# Side-chain swaps in a minibinder against a Mor domain protein

The target was a Mor transcription activator domain-containing protein from Oceanidesulfovibrio, possibly just one domain of it. The site was mostly helical and mixed hydrophobic side chains with charged ones. An 82-residue minibinder lay against it, chiefly through helices 1 and 4.

Target sequence: MDAIQQEARHGAGLAPGGSEEMQEWSALDWDALPRGLREIKDLIGPGAALILAEEYGGGQLYVPCRIRESHPLVQLIGHEKVQRLSLAYGGDKLHVPKVDAIERQFRRRRILSLRQTGRSIASLAREFNLTCRRVRQICSA

Starting binder: MPTEEQKQAIIKEIKELFPPIIKKLGISEEDLARFAEAAFNVKFEGAEKYPEDYEFLKEIYKKFGKKSRILRAFLEKYLGIK

A model of the two together, with the target as the first chain:
Amino acid sequence: MDAIQQEARHGAGLAPGGSEEMQEWSALDWDALPRGLREIKDLIGPGAALILAEEYGGGQLYVPCRIRESHPLVQLIGHEKVQRLSLAYGGDKLHVPKVDAIERQFRRRRILSLRQTGRSIASLAREFNLTCRRVRQICSA
Amino acid sequence: MPTEEQKQAIIKEIKELFPPIIKKLGISEEDLARFAEAAFNVKFEGAEKYPEDYEFLKEIYKKFGKKSRILRAFLEKYLGIK
Repeated sequence: MDAIQQEARHGAGLAPGGSEEMQEWSALDWDALPRGLREIKDLIGPGAALILAEEYGGGQLYVPCRIRESHPLVQLIGHEKVQRLSLAYGGDKLHVPKVDAIERQFRRRRILSLRQTGRSIASLAREFNLTCRRVRQICSA
Repeated sequence: MPTEEQKQAIIKEIKELFPPIIKKLGISEEDLARFAEAAFNVKFEGAEKYPEDYEFLKEIYKKFGKKSRILRAFLEKYLGIK
């Protein structure tokens, strides 16, 4: 009787939230962004999550229990998406992660793309004003 | 190189990331669609192959880059527009 063992098995065989093909080519890897931003994206979609980060990032946003059409959030992301936020967070403050995380993710994606074209670690470090160690970390992930 | 199906999925993703920002800035739906295709072409095919798309992105950057950090970062840091 032998034991069959899959040595390449990841601890999380079910990858939450995504297609691996889309992650390779996507502009954003949501699993690598702050958890709070991913949670907002799962509720209201990626575009609405980005505009919330732009308008309220680094702070707390009060989420209304009652949704009026004149409410600034309705003007920003639409009634349906504010309703989704209200079901999850109504009457509470929602921490909205900083835009900085999104900016770093865009930089990370470009570094990875340029690395695939044959750019050296040192060349990328100079262009993006990062240490070689930091560029290696980005390319190793 | 992405397949044609992957290309359309990436263009769709870009179109989904920016509509609230685009609406806030007053950019047309036609320009949003062109923006998404131009972004794909410059990112994955190269600005040299798509000079009109590159110039379009530079105009978007000039006109709107100071009005949205996320749009500016996408153009500057993801696409390399300066």

All structures and binding effects here were computed rather than measured, so they may be mistaken. Every swap was in the binder, and each mutant was compared with the parent, meaning the best design up to that point.

## 1. p.Phe74His

The p.Phe74His swap was predicted to weaken binding greatly. In the parent, Phe74 on helix 4 rested against the target's Phe106, whereas the mutant could not be placed on the target reliably. Histidine's smaller, more polar ring was probably a poor substitute in that hydrophobic pairing.

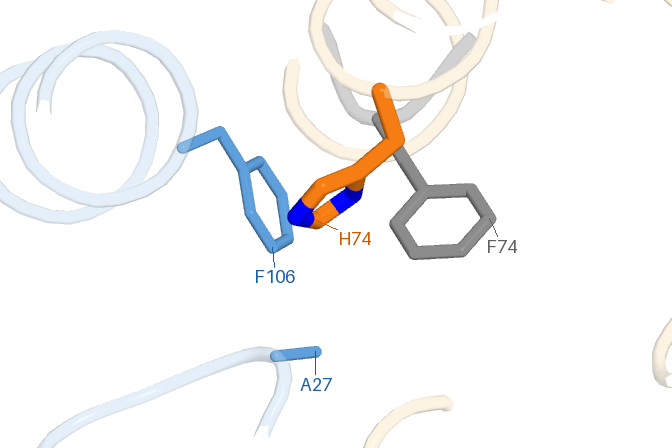
The p.Phe74His swap is overlaid on the parent's pose near target Ala27 and Phe106, with the old side chain gray, the new one orange and target residues blue. These views use one predicted model apiece and draw its polar contacts as dashes; some don't hold up in repeat predictions, and the text doesn't count them.

## 2. p.Ala9Met/p.Leu17Tyr/p.Gly80Glu

Weaker binding was predicted for p.Ala9Met/p.Leu17Tyr/p.Gly80Glu. On helix 1, Met9 kept alanine's contact with target Met22. Tyr17 retained leucine's target partners, Leu28, Pro46 and Leu50, and added Ala27 and a hydrogen bond to Trp30. Glu80, in a loop, formed a salt bridge with target Arg110 but sat near the like-charged Glu127. Repulsion there, or tyrosine's bulk, may have outweighed the gains.

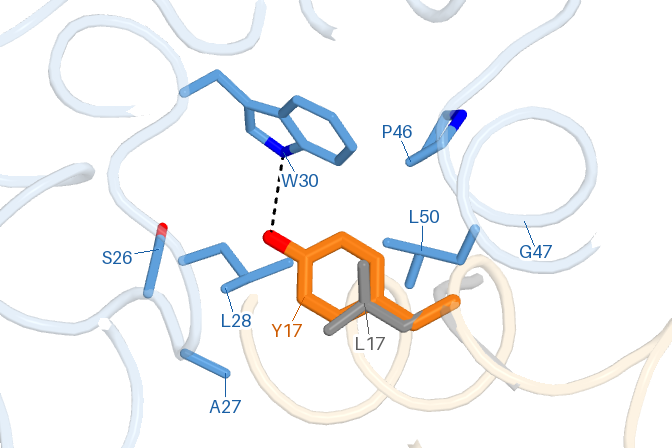
The p.Leu17Tyr swap is shown with target Leu28, Trp30, Pro46 and Leu50.

## 3. p.Leu79Phe

On its own, p.Leu79Phe was predicted to weaken binding. The backbone of Leu79, on helix 4, had hydrogen-bonded to target Arg110, which Phe79 only grazed. Binder Lys77 also lost touch with target Glu103. The ring may have unsettled this end of the helix, and new contacts around target Met22 and Trp25 apparently did not compensate.

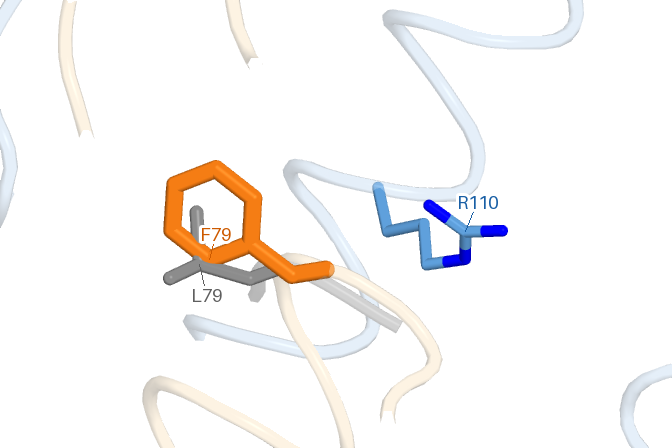
The p.Leu79Phe swap is shown beside target Arg110.

## 4. p.Pro2Ala/p.Ala73Gly/p.Phe74Trp

The p.Pro2Ala/p.Ala73Gly/p.Phe74Trp mutant was predicted to weaken binding severely. In the parent, Pro2 touched target Trp25, Ala73 touched Glu103 and Phe106, and Phe74 also met Phe106. No trustworthy arrangement emerged for the mutant. Glycine could have loosened helix 4, or tryptophan could have been too large, but the effects were inseparable.

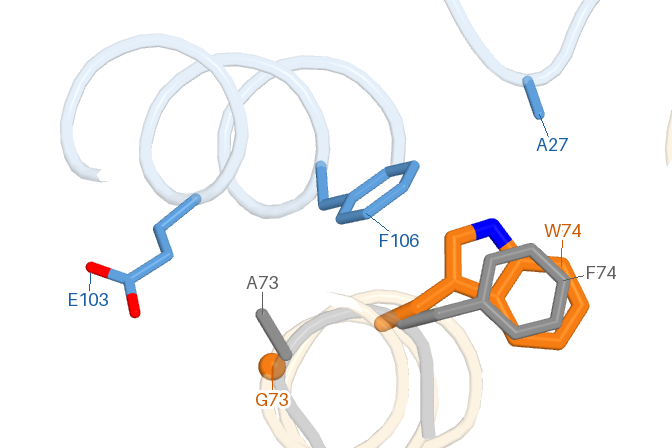
The p.Phe74Trp and p.Ala73Gly swaps are overlaid on the parent's pose near target Ala27, Glu103 and Phe106.

## 5. p.Glu16His/p.Pro20Phe/p.Lys24Tyr

With p.Glu16His/p.Pro20Phe/p.Lys24Tyr, all on helix 1, predicted binding hardly moved. His16 lost the backbone hydrogen bond to target Gly47. Phe20 lay on target Leu50 and Ile51, where proline had met Gly47 and Ile51. Tyr24 traded a salt bridge with target Glu55 for a hydrogen bond and reached Leu76. Gains and losses may have cancelled.

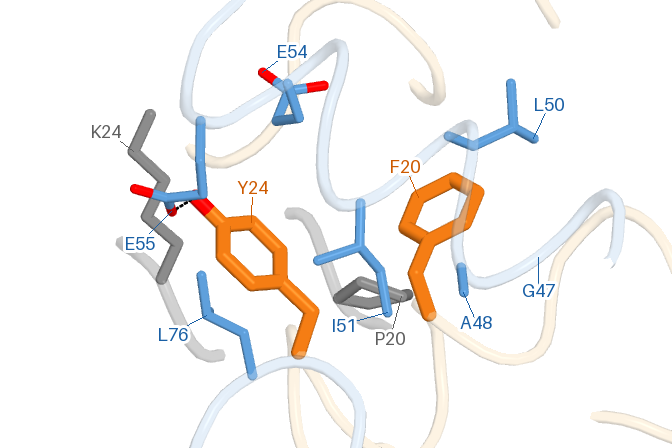
The p.Pro20Phe and p.Lys24Tyr swaps are shown with target Gly47, Leu50, Ile51, Glu55 and Leu76.

## 6. p.Ala39Ser

The p.Ala39Ser swap left predicted binding essentially unchanged. Neither residue at this helix 2 position made lasting contact with the target, so the added hydroxyl presumably had little to act on.

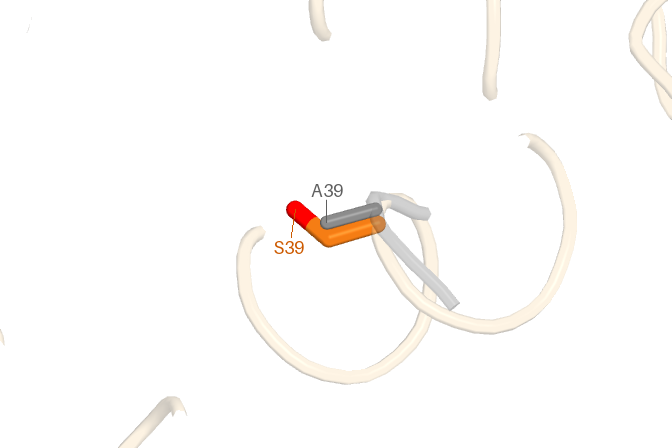
The p.Ala39Ser swap is shown, with no target residue near enough to draw.

## 7. p.Glu5Lys/p.Ala38Ser/p.Lys77Tyr

The p.Glu5Lys/p.Ala38Ser/p.Lys77Tyr mutant was predicted to strengthen binding and became the parent, carrying all three swaps forward. Positions 5 and 38 had no stable target contact before or after. On helix 4, Tyr77 kept lysine's contacts with target Phe106 and Arg107, gave up Glu103 and reached Phe128. Elsewhere, binder Glu13 gained a hydrogen bond to the backbone of target Leu28.

An aromatic ring plausibly suited two phenylalanines and an arginine better than a positive charge did. Tyr77 was therefore the likeliest contributor, though it was never tested alone.

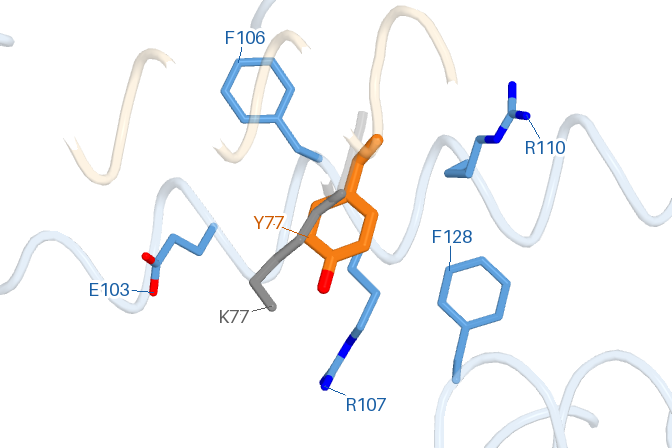
The p.Lys77Tyr swap is shown with target Glu103, Phe106, Arg107 and Phe128.

## 8. p.Phe44Tyr

No real change in binding was predicted for p.Phe44Tyr. The helix 2 ring stayed against target Trp25, and tyrosine added a hydrogen bond to the backbone of target Glu24. Such a bond may gain little when it merely replaces one to water.

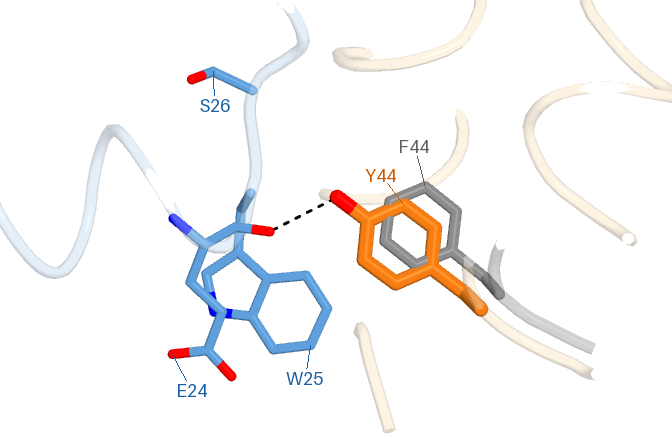
The p.Phe44Tyr swap is shown with target Glu24, Trp25 and Ser26.

## 9. p.Ile21Val/p.Ala73Ser/p.Tyr77Phe

Together, p.Ile21Val/p.Ala73Ser/p.Tyr77Phe were predicted to weaken binding. Each kept its target partners: Ile51 for Val21, Glu103 for Ser73, and Phe106, Arg107 and Phe128 for Phe77. Binder Lys24 no longer lay against target Glu55, though their salt bridge remained. These contacts did not clearly explain the decline.

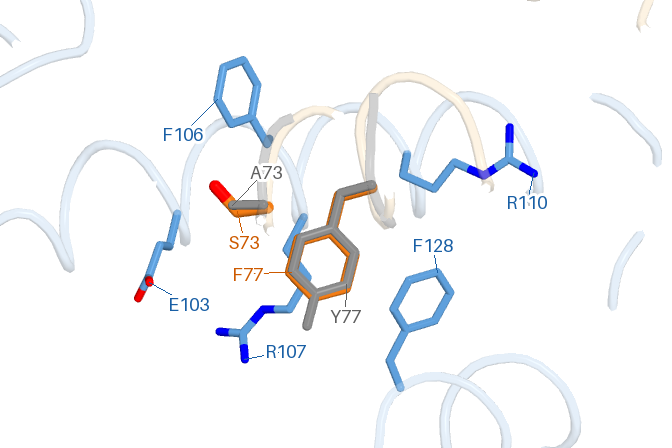
The p.Tyr77Phe and p.Ala73Ser swaps are shown with target Glu103, Phe106, Arg107 and Phe128.

## 10. p.Gln6Met/p.Phe44Val/p.Tyr77Trp

The p.Gln6Met/p.Phe44Val/p.Tyr77Trp mutant was predicted to bind about as well as the parent. Met6 settled against target Glu21 and Met22, where glutamine had only brushed Glu21 and Trp25. Val44 largely withdrew from target Trp25, which binder Lys43 and Tyr78 now touched. Trp77 kept tyrosine's partners and added target Glu103 and Arg110. There seemed to be room for a larger ring, although any benefit could have been masked.

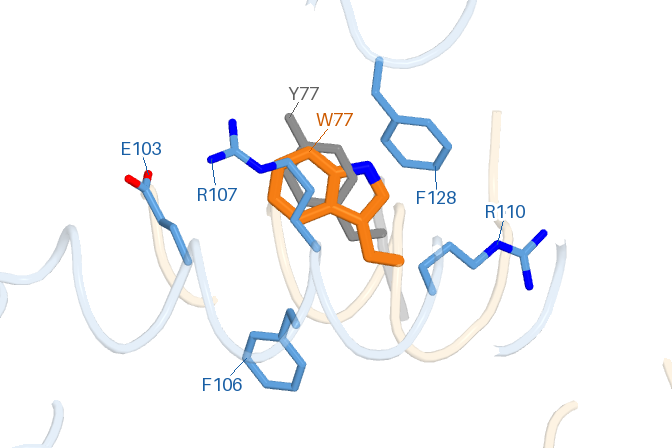
The p.Tyr77Trp swap is shown with target Glu103, Phe106, Arg107, Arg110 and Phe128.

## 11. p.Arg69Lys

The single swap p.Arg69Lys was predicted to weaken binding. Arg69, on helix 4, had formed salt bridges with target Asp100 and Glu103. Lysine lost both, keeping only the contact with target Val99 and the backbone hydrogen bond to Glu54. Positive charge alone seemed insufficient, probably because arginine's longer reach and broad guanidinium group let it engage both acids.

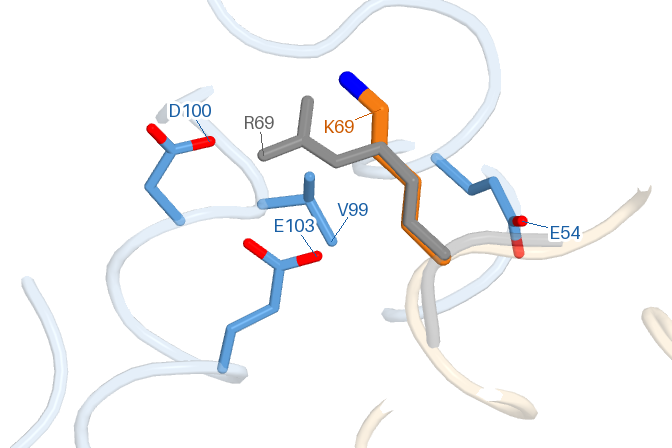
The p.Arg69Lys swap is shown with target Glu54, Val99, Asp100 and Glu103.

## 12. p.Pro2Phe/p.Gln6Ser/p.Arg69Lys

Much weaker binding was predicted for p.Pro2Phe/p.Gln6Ser/p.Arg69Lys. Lys69 again lost the salt bridges, Phe2 gave up proline's contact with target Trp25, and Ser6 only skimmed target Ser19 and Met22. Binder Glu13 and Glu16 also lost their hydrogen bonds to the backbone of target Leu28 and Gly47, respectively. The decline exceeded that of p.Arg69Lys alone, suggesting that one or both N-terminal swaps added to the cost.

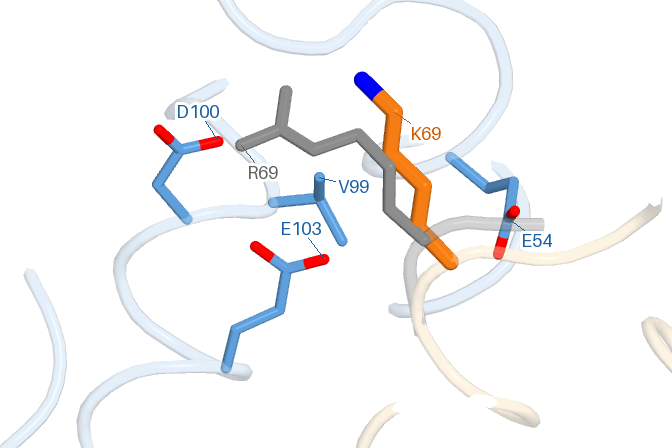
This mutant's p.Arg69Lys swap is shown with target Glu54, Val99, Asp100 and Glu103.

## 13. p.Leu79Glu

Predicted binding stayed roughly level with p.Leu79Glu. In this parent, Leu79 made only a glancing contact with target Arg110, and glutamate did the same. An opposite charge nearby was not enough to produce a salt bridge.

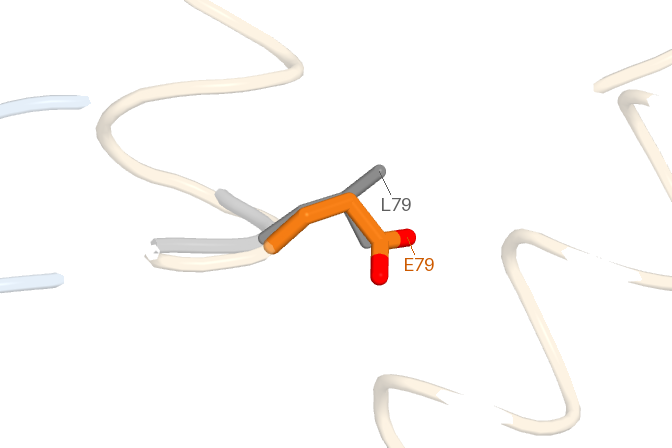
The p.Leu79Glu swap is shown without target residues, none being close enough to draw.

## 14. p.Ile10Val/p.Glu13Trp/p.Tyr77Ala

The p.Ile10Val/p.Glu13Trp/p.Tyr77Ala combination was predicted to weaken binding sharply. Val10 still met target Trp25. Trp13 touched only target Ser26, losing glutamate's hydrogen bonds to the backbone of Ala27 and Leu28, and binder Glu16 lost its bond to target Gly47. Ala77 kept target Phe106 but fell short of Arg107 and Phe128. Both main helices lost contacts, so no single swap could be blamed.

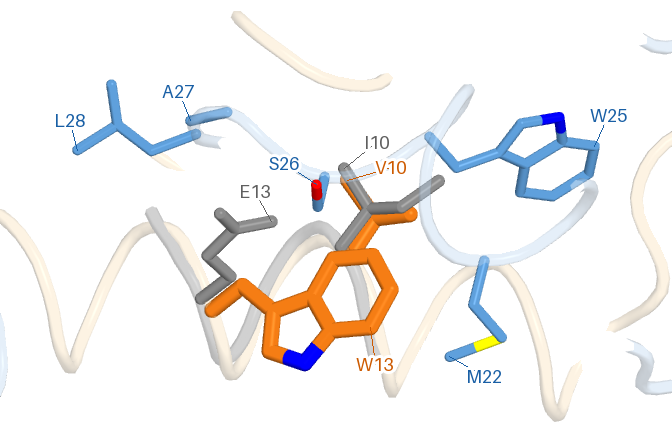
The p.Glu13Trp and p.Ile10Val swaps are shown with target Trp25, Ser26, Ala27 and Leu28.

## 15. p.Glu13Leu/p.Glu16Tyr/p.Lys24Arg

For p.Glu13Leu/p.Glu16Tyr/p.Lys24Arg, the prediction was a large weakening of binding. Leu13 left the target's Ser26 and Ala27 for Met22, and Tyr16 lost the backbone bond to target Gly47. Arg24 preserved the salt bridge with target Glu55 while adding Ile51 and Leu76. Leucine cannot accept side-chain hydrogen bonds as glutamate does, so lost backbone anchoring was a plausible cause.

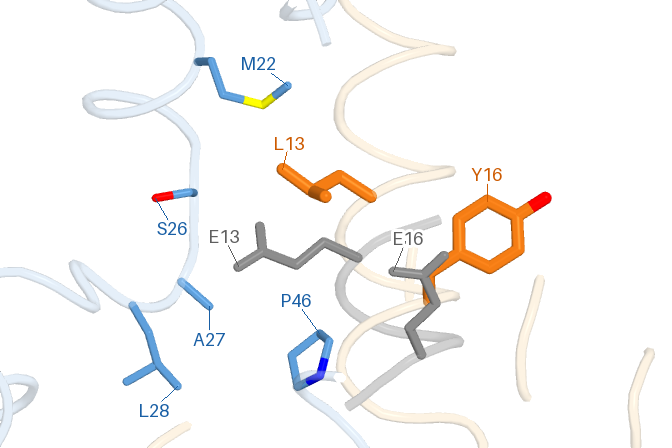
The p.Glu13Leu and p.Glu16Tyr swaps are shown with target Met22, Ser26, Ala27, Leu28 and Pro46.

## 16. p.Phe74Met

By itself, p.Phe74Met was predicted to weaken binding greatly. Met74 still touched target Phe106, but the binder shifted. Its Leu17 left target Leu28 and Leu50 for Pro46, and its Glu16 lost the bond to target Gly47. Taken with the histidine result, this suggested that phenylalanine's rigid, nonpolar ring helped seat the whole binder.

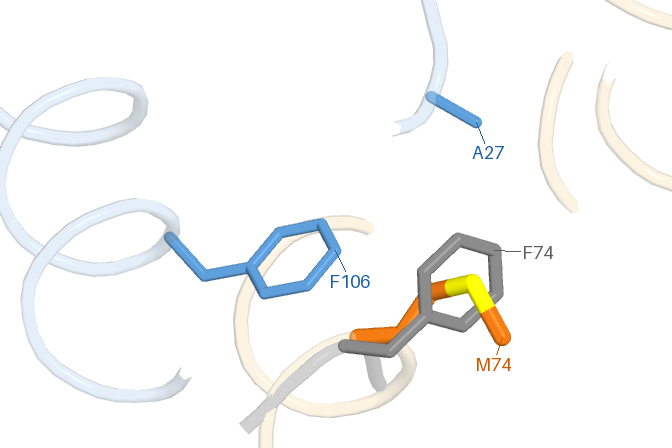
The p.Phe74Met swap is shown with target Ala27 and Phe106.

## 17. p.Pro20Leu

Stronger binding was predicted for p.Pro20Leu, which became the new parent. Leu20 kept proline's contacts with target Gly47 and Ile51 and extended to Ala48 and Ile77, while binder Leu17 gained target Trp30. Leucine probably filled this hydrophobic patch better, and removing a proline may have steadied helix 1. Phenylalanine here, tried alongside other swaps, had reached neither Ala48 nor Ile77.

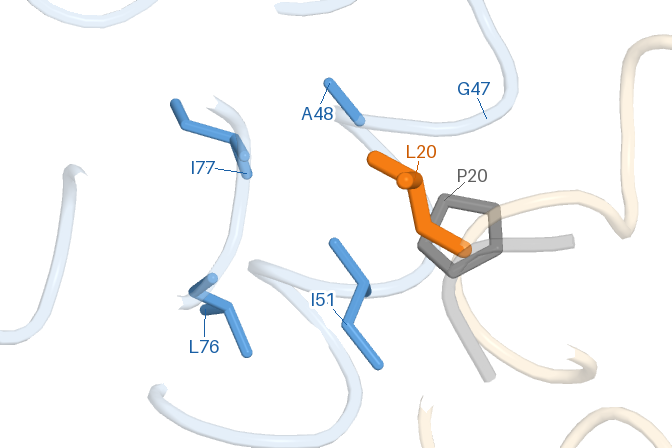
The p.Pro20Leu swap is shown with target Gly47, Ala48, Ile51 and Ile77.

## 18. p.Leu17Val

The p.Leu17Val swap was predicted to weaken binding drastically. Leu17 had spanned target Leu28, Trp30 and Leu50, whereas valine reached only Leu50. Binder Ile70 also lost contact with target Val99. The shorter side chain probably left a gap in this hydrophobic cluster, and helices tend to accommodate valine less well.

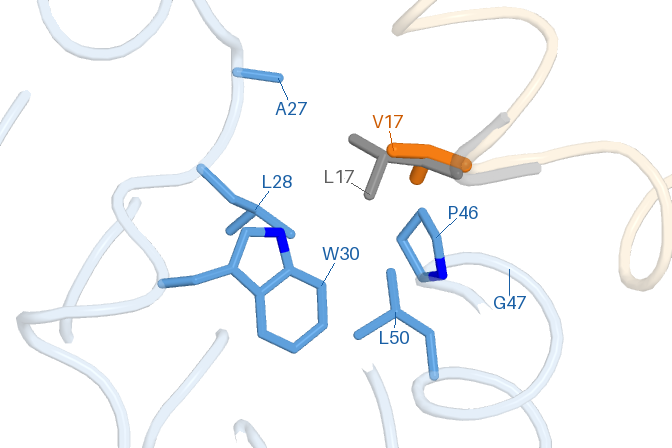
The p.Leu17Val swap is shown with target Leu28, Trp30 and Leu50.

## What the target wanted from a binder

The best design was mutant 17, carrying p.Glu5Lys/p.Pro20Leu/p.Ala38Ser/p.Lys77Tyr relative to the start. It was predicted to bind far more strongly than the starting binder, with a confidently modelled interface.

Final binder: MPTEKQKQAIIKEIKELFPLIIKKLGISEEDLARFAESAFNVKFEGAEKYPEDYEFLKEIYKKFGKKSRILRAFLEYYLGIK

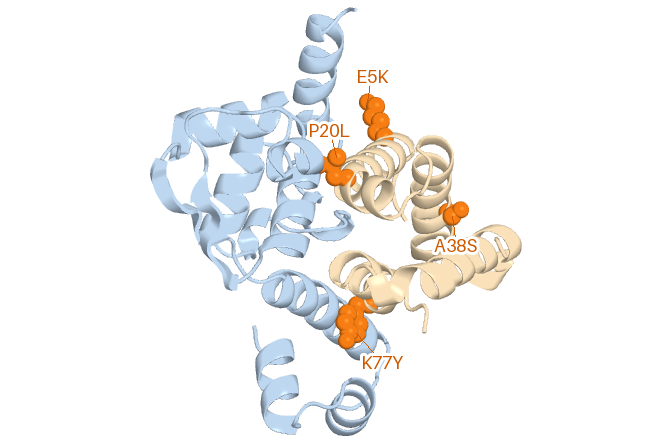
The whole final complex is shown with the target pale blue, the binder pale orange and side chains that differ from the start as orange spheres.

The clearest evidence came from single swaps. On helix 1, the predictions favored leucine at binder position 17, against target Leu28, Trp30 and Leu50, and at position 20, against target Ala48, Ile51 and Ile77. On helix 4, they favored phenylalanine at position 74, facing target Phe106, and arginine at 69, bridging target Asp100 and Glu103.

More tentatively, combined swaps favored a large aromatic residue such as tyrosine at binder position 77, reaching target Phe128, and glutamate at 13, accepting hydrogen bonds from the backbone of target Ala27 and Leu28. Binder Ile70 also sat among target Leu50, Val99 and Ile102, but was never varied.

The predictions argued against shortening Leu17, replacing the Phe74 ring, using lysine at 69 or putting phenylalanine at 79, and less directly against hydrophobic residues at 13. Extra contacts did not guarantee stronger predicted binding, and polar additions at binder positions 39, 44 and 79 made little difference.